# Fitting a minibinder to a pyrin domain

The starting design is a 70-residue minibinder that lays its first and third helices across an aromatic patch on its target, a pyrin domain-containing protein from Carangaria. All structures and binding outcomes here are computational estimates, and none has been measured.

Target, possibly one domain of the full protein: MSFDFIKQILLETLNGLSHKELKKYKWFLQFSYFKRGLPQIPWSQLEKADRAELVDLMMEMCDQQSVEVTREVFMDMNRTDLVQRLSETSSGLGVNFNYTKKLSLKEN

Starting design: NPEAEKKLKKFIKFIKKQYLHFHDLVDDDEKLKKKGKIALDALKEAKKNGKVSKEFKQSVLDVMADVVNQ

Structure prediction before any mutation:
Amino acid sequence: MSFDFIKQILLETLNGLSHKELKKYKWFLQFSYFKRGLPQIPWSQLEKADRAELVDLMMEMCDQQSVEVTREVFMDMNRTDLVQRLSETSSGLGVNFNYTKKLSLKEN
Amino acid sequence: NPEAEKKLKKFIKFIKKQYLHFHDLVDDDEKLKKKGKIALDALKEAKKNGKVSKEFKQSVLDVMADVVNQ
């Protein structure tokens, strides 16, 4: 899967969010990273990031996983409409995304 | 157990950071801000008492997520 194509999907998806929805997305993004054992994006950087900068930060963090991370974030936002749109857009990539978890702790 | 305590400290630090940025998301609703603070304070108190279950940590996440989604 092309790095540039993933960036295009993410950017188009984020461009569809209002400014308030983008703030929610950023907040839940840190949850997704924490659950995955990934570092947090520094909040001073994350708060200032426009949509294109945010896509770049996400691709640096987790590359191809960024689409699945976005699906998880939309599930956490209760935006199943955006989850479905993302699945339709990404289905041409030959990758099946299956999100069966909401915010949950992995270990015990 | 040192590993469990390290993970708990990481969790609490994470929740504190998420709480700091929570206020911008819940706008002017003081009831919602208070609910988020109650969840954070409950987590801190449970840590002092040494009783932080996986289910309790999950309930803290769920409360904060529910408030943000209001």
């Amino acid at each position: 899967m092309s790095f540039d194509f993933i960036k295009q999907i993410l950017l188009e998806t984020l461009n569809g969010l209002s400014h308030k929805e983008l703030k929610k997305y950023k907040w839940f993004l840190q949850f997704s990273y924490f659950k995955r054992g990934l570092p947090q994006i520094p909040w001073s950087q994350l708060e200032k990031a426009d949509r294109a900068e945010l896509v770049d930060l996400m691709m640096e963090m987790c590359d191809q996983q960024s689409v699945e991370v976005t699906r998880e974030v939309f599930m956490d936002m209760n935006r199943t409409d955006l989850v479905q749109r993302l699945s339709e857009t990404s289905s041409g990539l030959g990758v099946n995304f299956n999100y069966t978890k909401k915010l949950s702790l992995k270990e015990n | 157990n040192p590993e469990a305590e390290k993970k708990l400290k990481k969790f609490i630090k994470f929740i504190k950071k998420q709480y700091l940025h929570f206020h911008d998301l819940v706008d002017d609703d003081e009831k919602l801000k208070k609910k988020g603070k109650i969840a954070l304070d409950a987590l801190k108190e449970a840590k002092k008492n040494g009783k932080v279950s996986k289910e309790f940590k999950q309930s803290v996440l769920d409360v904060m997520a529910d408030v943000v989604n209001q």

The patch comprises target Trp27, Phe28, Phe31 and Phe34, bordered by lysines, Trp43 and Glu47. The binder meets this surface with residues including Phe14, Gln18, His21 and Leu25 on helix 1, and Leu61, Met64, Ala65 and Val68 on helix 3. Each mutant is made by swapping residues in the template, meaning the best binder design so far.

## Where the helices meet the target

What happens when helix 3 takes K54F and V68E?

Result: The pair is predicted to be severely damaging, and no reliable binding pose emerges. Binder Lys54 only grazes target Leu105, whereas binder Val68 rests against target Lys24, Trp27 and Phe28. Placing a charge against those rings is a plausible cost, though the swaps are not tested separately.

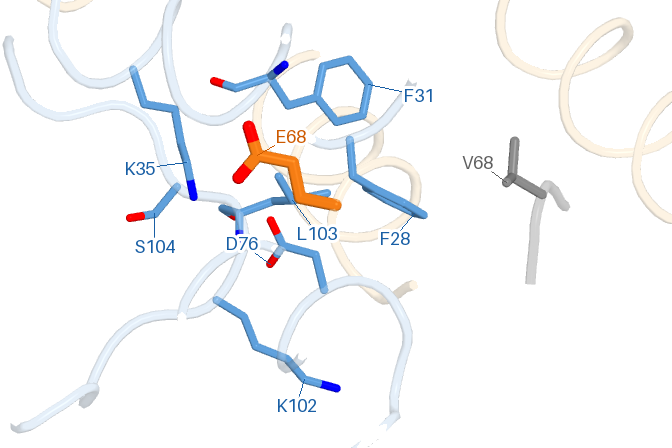
V68E laid onto the template's pose, with the old side chain gray, the new one orange, and target residues including Phe28, Phe31 and Asp76 blue. Dashes in these pictures mark polar contacts in a single prediction; a bond that most other predictions lack is treated as absent in the text.

How does helix 1 fare with Q18Y and H21W?

Result: This mutant is predicted to be highly damaging, with no dependable placement. Binder Gln18 hydrogen-bonds with target Trp27, and binder His21 with target Glu47. Larger rings may crowd the site and disrupt those bonds.

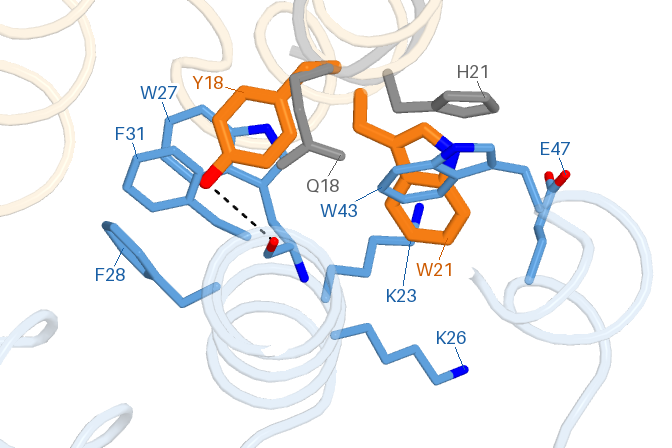
Q18Y and H21W beside target Trp27, Phe31, Trp43 and Glu47.

## Around target Phe31 and Phe34

What do F14R and L61M do together?

Result: They are predicted to be very damaging, leaving the pose uncertain. Binder Phe14 nestles among target Gln30, Phe31, Phe34 and Gln40, while binder Leu61 touches target Phe31 and Leu105. Charged arginine seems the poorer match for this largely greasy surface, but methionine may contribute.

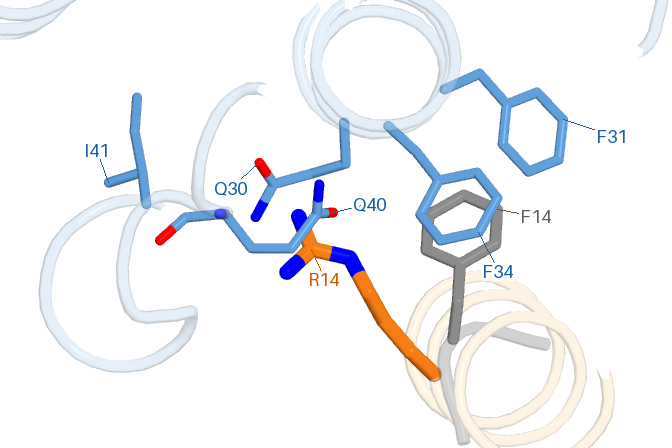
F14R overlaid on the template's pose, near target Gln30, Phe31, Phe34 and Gln40.

What about F14M alone?

Result: The swap is predicted to be severely damaging, and no convincing complex forms. Methionine is hydrophobic but flexible, which suggests that target Phe31 and Phe34 favor a flat, rigid ring as their partner.

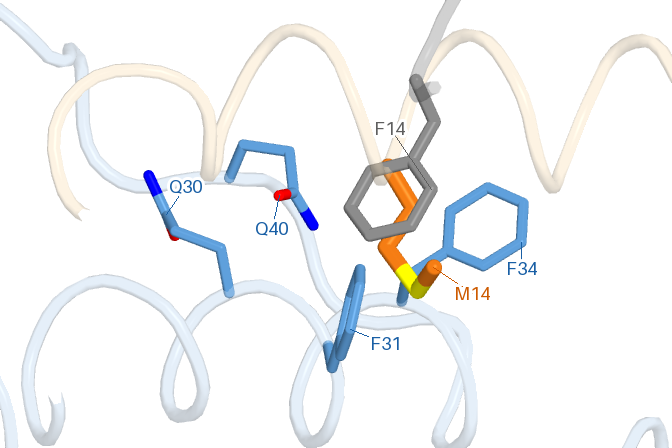
F14M superimposed on the template's pose, among target Gln30, Phe31, Phe34 and Gln40.

How does the design respond to F14Y with V68A?

Result: The combination is predicted to be highly damaging, without a trustworthy pose. Tyrosine keeps the ring but adds a hydroxyl that may be costly to bury, while alanine offers less surface to target Trp27 and Phe28. Either could be responsible.

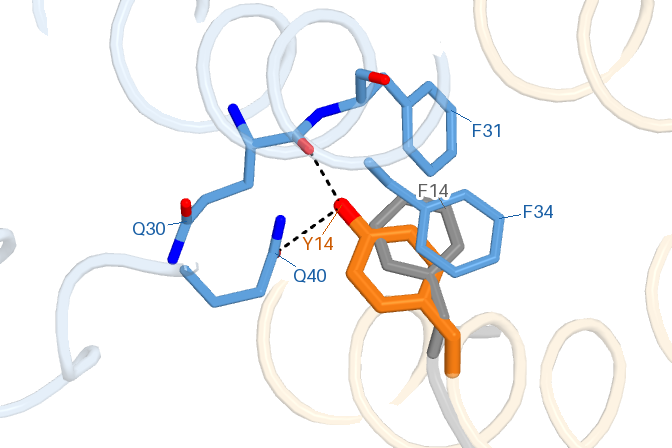
F14Y with target Gln30, Phe31, Phe34 and Gln40.

## Along target Trp27

What follows from the isoleucine swaps Q18I and Q58I?

Result: They are predicted to be very damaging, and the binder's position becomes unclear. In the template, Gln18 hydrogen-bonds to the target backbone at Trp27, and binder Gln58 on helix 3 does so at target Leu103 and Leu105. Isoleucine side chains cannot make such bonds, a likely reason for the loss.

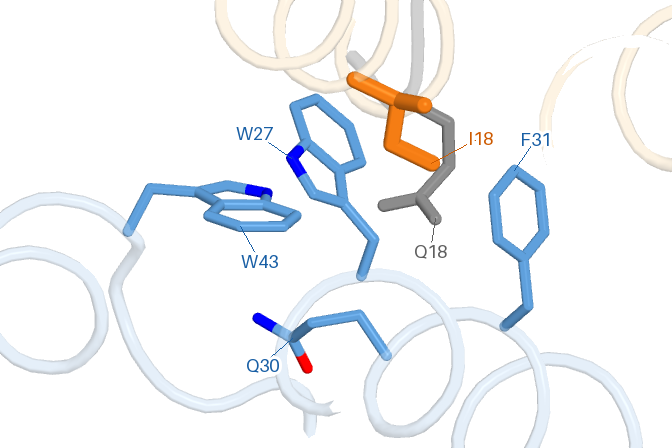
Q18I beside target Trp27, Gln30, Phe31 and Trp43.

What is the effect of Q18A and L61T?

Result: This pair is predicted to be severely damaging, with no settled pose. Both swaps shorten side chains that touch target Phe31, and alanine also removes the amide that reaches target Trp27. This mutant alone cannot tell us which change matters more.

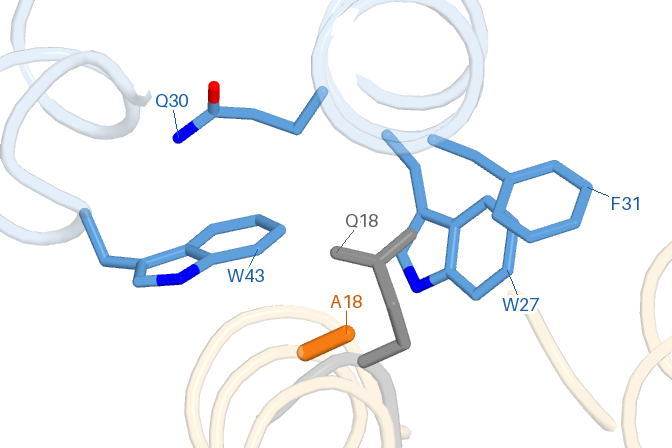
Q18A facing target Trp27, Gln30, Phe31 and Trp43.

How do Q18L and L25K fare?

Result: Together they are predicted to be highly damaging, yielding no credible binding arrangement. Leucine has roughly glutamine's size without its polar tip. Binder Leu25 lies against target Lys23, Lys24 and Trp27, so a lysine there may also meet charge repulsion.

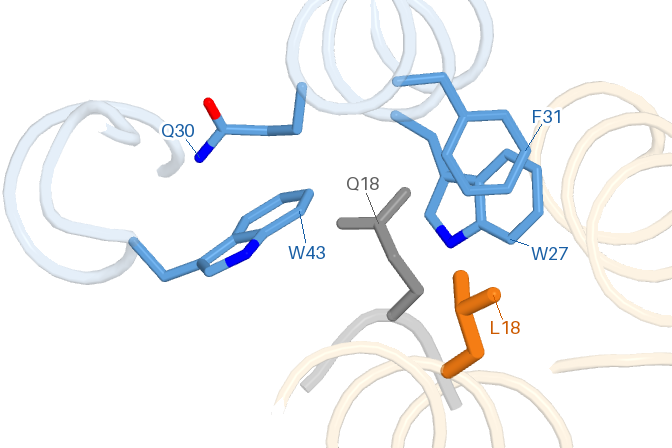
Q18L laid onto the template's pose, near target Trp27, Gln30, Phe31 and Trp43.

What does M64V do on helix 3?

Result: It is predicted to be very damaging. Valine still touches target Trp27, as methionine does, so the contacts do not explain the drop. Its shorter reach or weaker preference for helices might play a part.

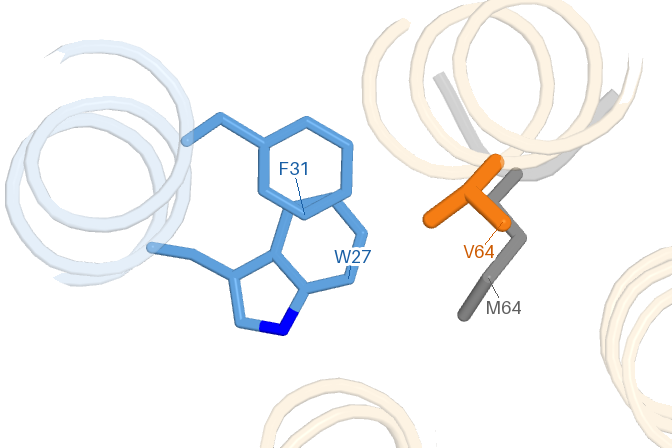
M64V next to target Trp27 and Phe31.

## Between target Trp43 and the aromatic patch

What happens with Q18K and H21M?

Result: The mutant is predicted to be severely damaging and cannot be placed reliably. Lysine replaces a neutral amide with a charge beside target Trp27, and methionine cannot reproduce histidine's hydrogen bond to target Glu47. Both may count against it.

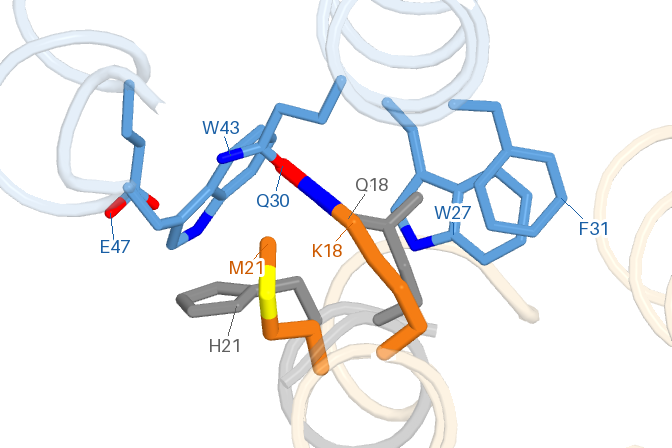
Q18K and H21M with target Trp27, Phe31, Trp43 and Glu47.

How do the opposite charges of F14E and Q18R behave?

Result: They are predicted to be highly damaging, with no clear pose. Although these positions are spaced to allow a salt bridge along the helix, that probably cannot replace the ring packing and amide bonding at the patch. The starting design remains the template.

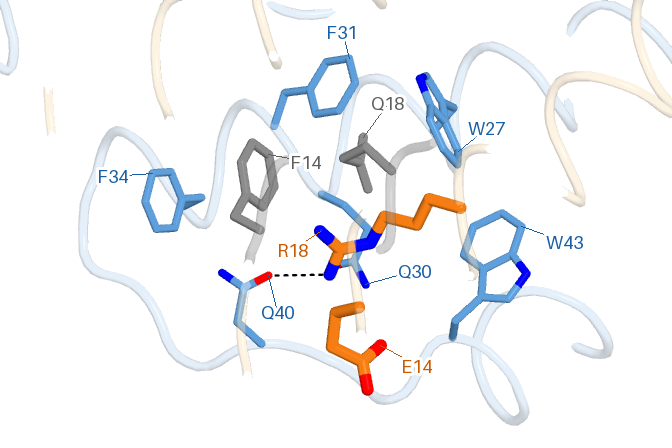
F14E and Q18R among target Trp27, Phe31, Phe34 and Trp43.

What comes of K17E with A65F?

Result: This pair is predicted to be advantageous and becomes the template. Binder Ala65 touches only target Phe28, whereas phenylalanine also reaches target Trp27, Phe31 and Asp76. On helix 1, Glu17 rests against target Trp43, which lysine merely brushes. Binder Gln18 also gains contact with target Gln30 and a hydrogen bond to target Trp43. Fuller aromatic packing is an appealing explanation, but neither swap can be credited alone.

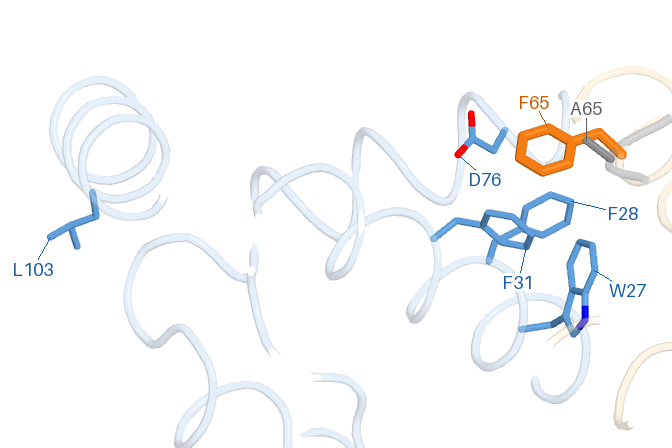
A65F beside target Trp27, Phe28, Phe31 and Asp76.

How does this template respond to F22L on helix 1?

Result: The swap is predicted to be advantageous and is carried forward. Binder Phe22 presses against target Trp27, while leucine only skims it, and binder Gln18 loses its contact with target Gln30. These losses do not explain the gain, though a smaller residue might let its neighbors settle more comfortably.

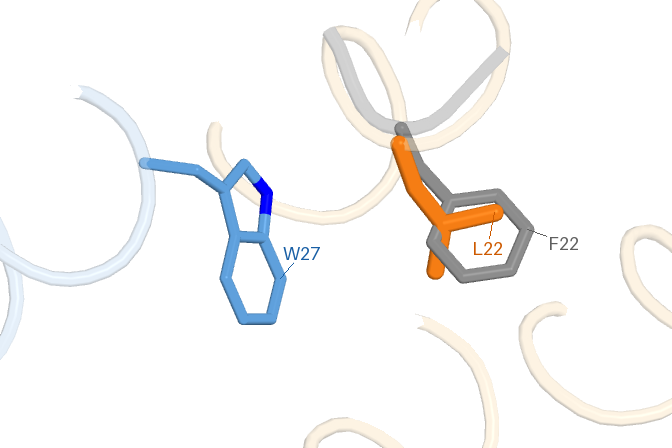
F22L next to target Trp27.

What does Q18A do by itself?

Result: It is predicted to be very damaging. Alanine still touches target Trp27 and Phe31, and the hydrogen bond from the binder's backbone survives. The side-chain bonds to the backbone of target Trp27 and to target Trp43 disappear, pointing to glutamine's amide as the important feature.

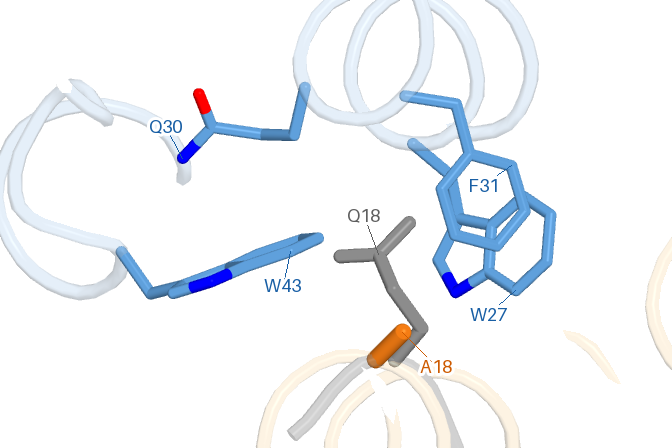
Q18A with target Trp27, Gln30, Phe31 and Trp43.

## The helix faces around target Phe31

What happens when K7L accompanies F14R?

Result: The pair is predicted to be severely damaging, leaving no reliable pose. Binder Lys7 on helix 1 has no lasting target contact, so suspicion falls on losing the ring at position 14, in keeping with F14M.

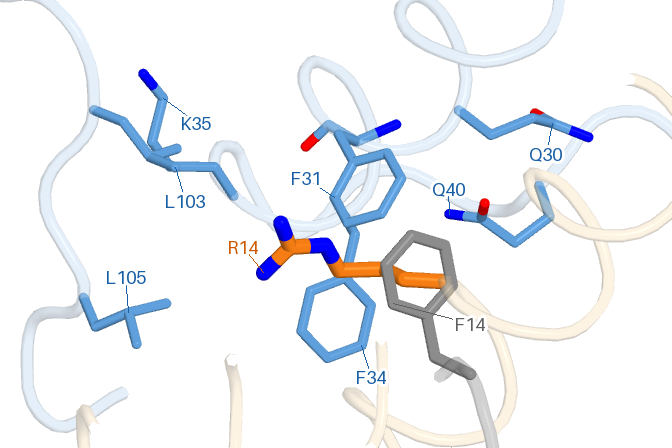
F14R overlaid on the template's pose, near target Gln30, Phe31, Phe34 and Lys35.

How do F14Y and Q18E fare?

Result: They are predicted to be highly damaging, and the complex is poorly defined. Both roughly preserve shape, but tyrosine adds a hydroxyl near target Phe34, and glutamate cannot donate a hydrogen bond to the backbone of target Trp27. Shape alone appears insufficient.

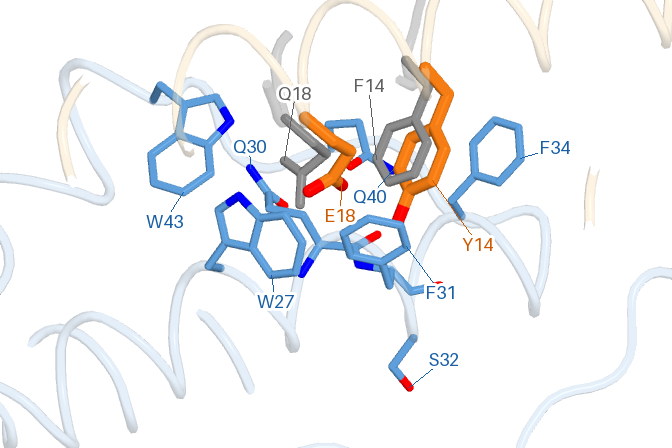
F14Y and Q18E laid onto the template's pose, with target Trp27, Phe31, Phe34 and Trp43.

What is the effect of moving the side-chain branches with L25I and L61I?

Result: The pair is predicted to be tolerated, with essentially no change, and the template stays as it is. Binder Ile25 keeps leucine's partners and adds target Trp43, while binder Ile61 still meets target Phe31. Elsewhere, binder Leu22 settles against target Trp27 and binder Asp24 hydrogen-bonds to target Trp43. However, binder Gln18 loses its side-chain hydrogen bonds, and binder His21 its bond to target Glu47. The gains and losses may cancel.

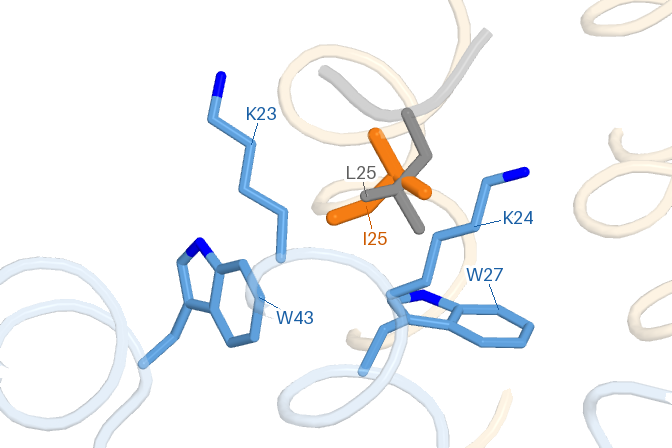
L25I beside target Lys23, Lys24, Trp27 and Trp43.

What do I38K and L61T do together?

Result: They are predicted to be advantageous, and both are kept. Position 38 on helix 2 has no persistent target contact before or after, and binder Thr61 touches target Phe31 as leucine does, so the contacts leave the gain unexplained. The outcome does suggest that Q18A was the main liability in its earlier pairing with L61T, although the template differs.

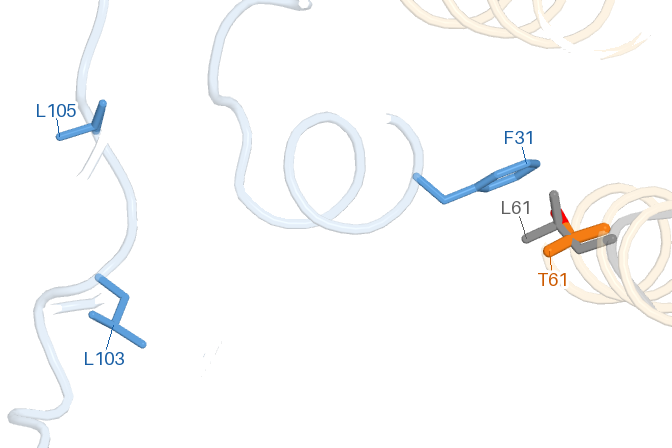
L61T near target Phe31, Leu103 and Leu105.

## The whole interface

The best design overall carries K17E, F22L, I38K, L61T and A65F. It is predicted to be far better than the start, with a confidently modelled interface.

Final design: NPEAEKKLKKFIKFIKEQYLHLHDLVDDDEKLKKKGKKALDALKEAKKNGKVSKEFKQSVTDVMFDVVNQ

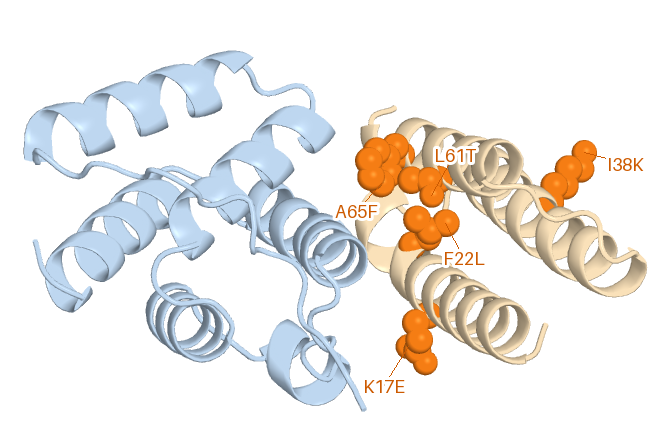
The final complex, with the target pale blue, the binder pale orange, and side chains that differ from the start as orange spheres.

On binder helix 1, the predictions favor phenylalanine at 14 against target Phe31 and Phe34, and glutamine at 18 to hydrogen-bond with target Trp27 and Trp43. A branched hydrophobic residue suits position 25. The best design also retains binder His21 bonded to target Glu47, and a salt bridge from binder Asp27 to target Lys20, though neither is tested alone.

On binder helix 3, they favor Met64, Phe65 and Val68 as a hydrophobic cover for target Trp27 and Phe28, with the evidence for the latter two coming from paired swaps. Binder position 61 appears more permissive, accepting leucine, isoleucine or threonine in suitable company.

The predictions argue against replacing binder Phe14 or Gln18, even with close relatives, against valine at 64, and more tentatively against lysine at 25 or glutamate at 68. Nor do they favor rings everywhere near the patch: at binder position 22, leucine is preferred to phenylalanine.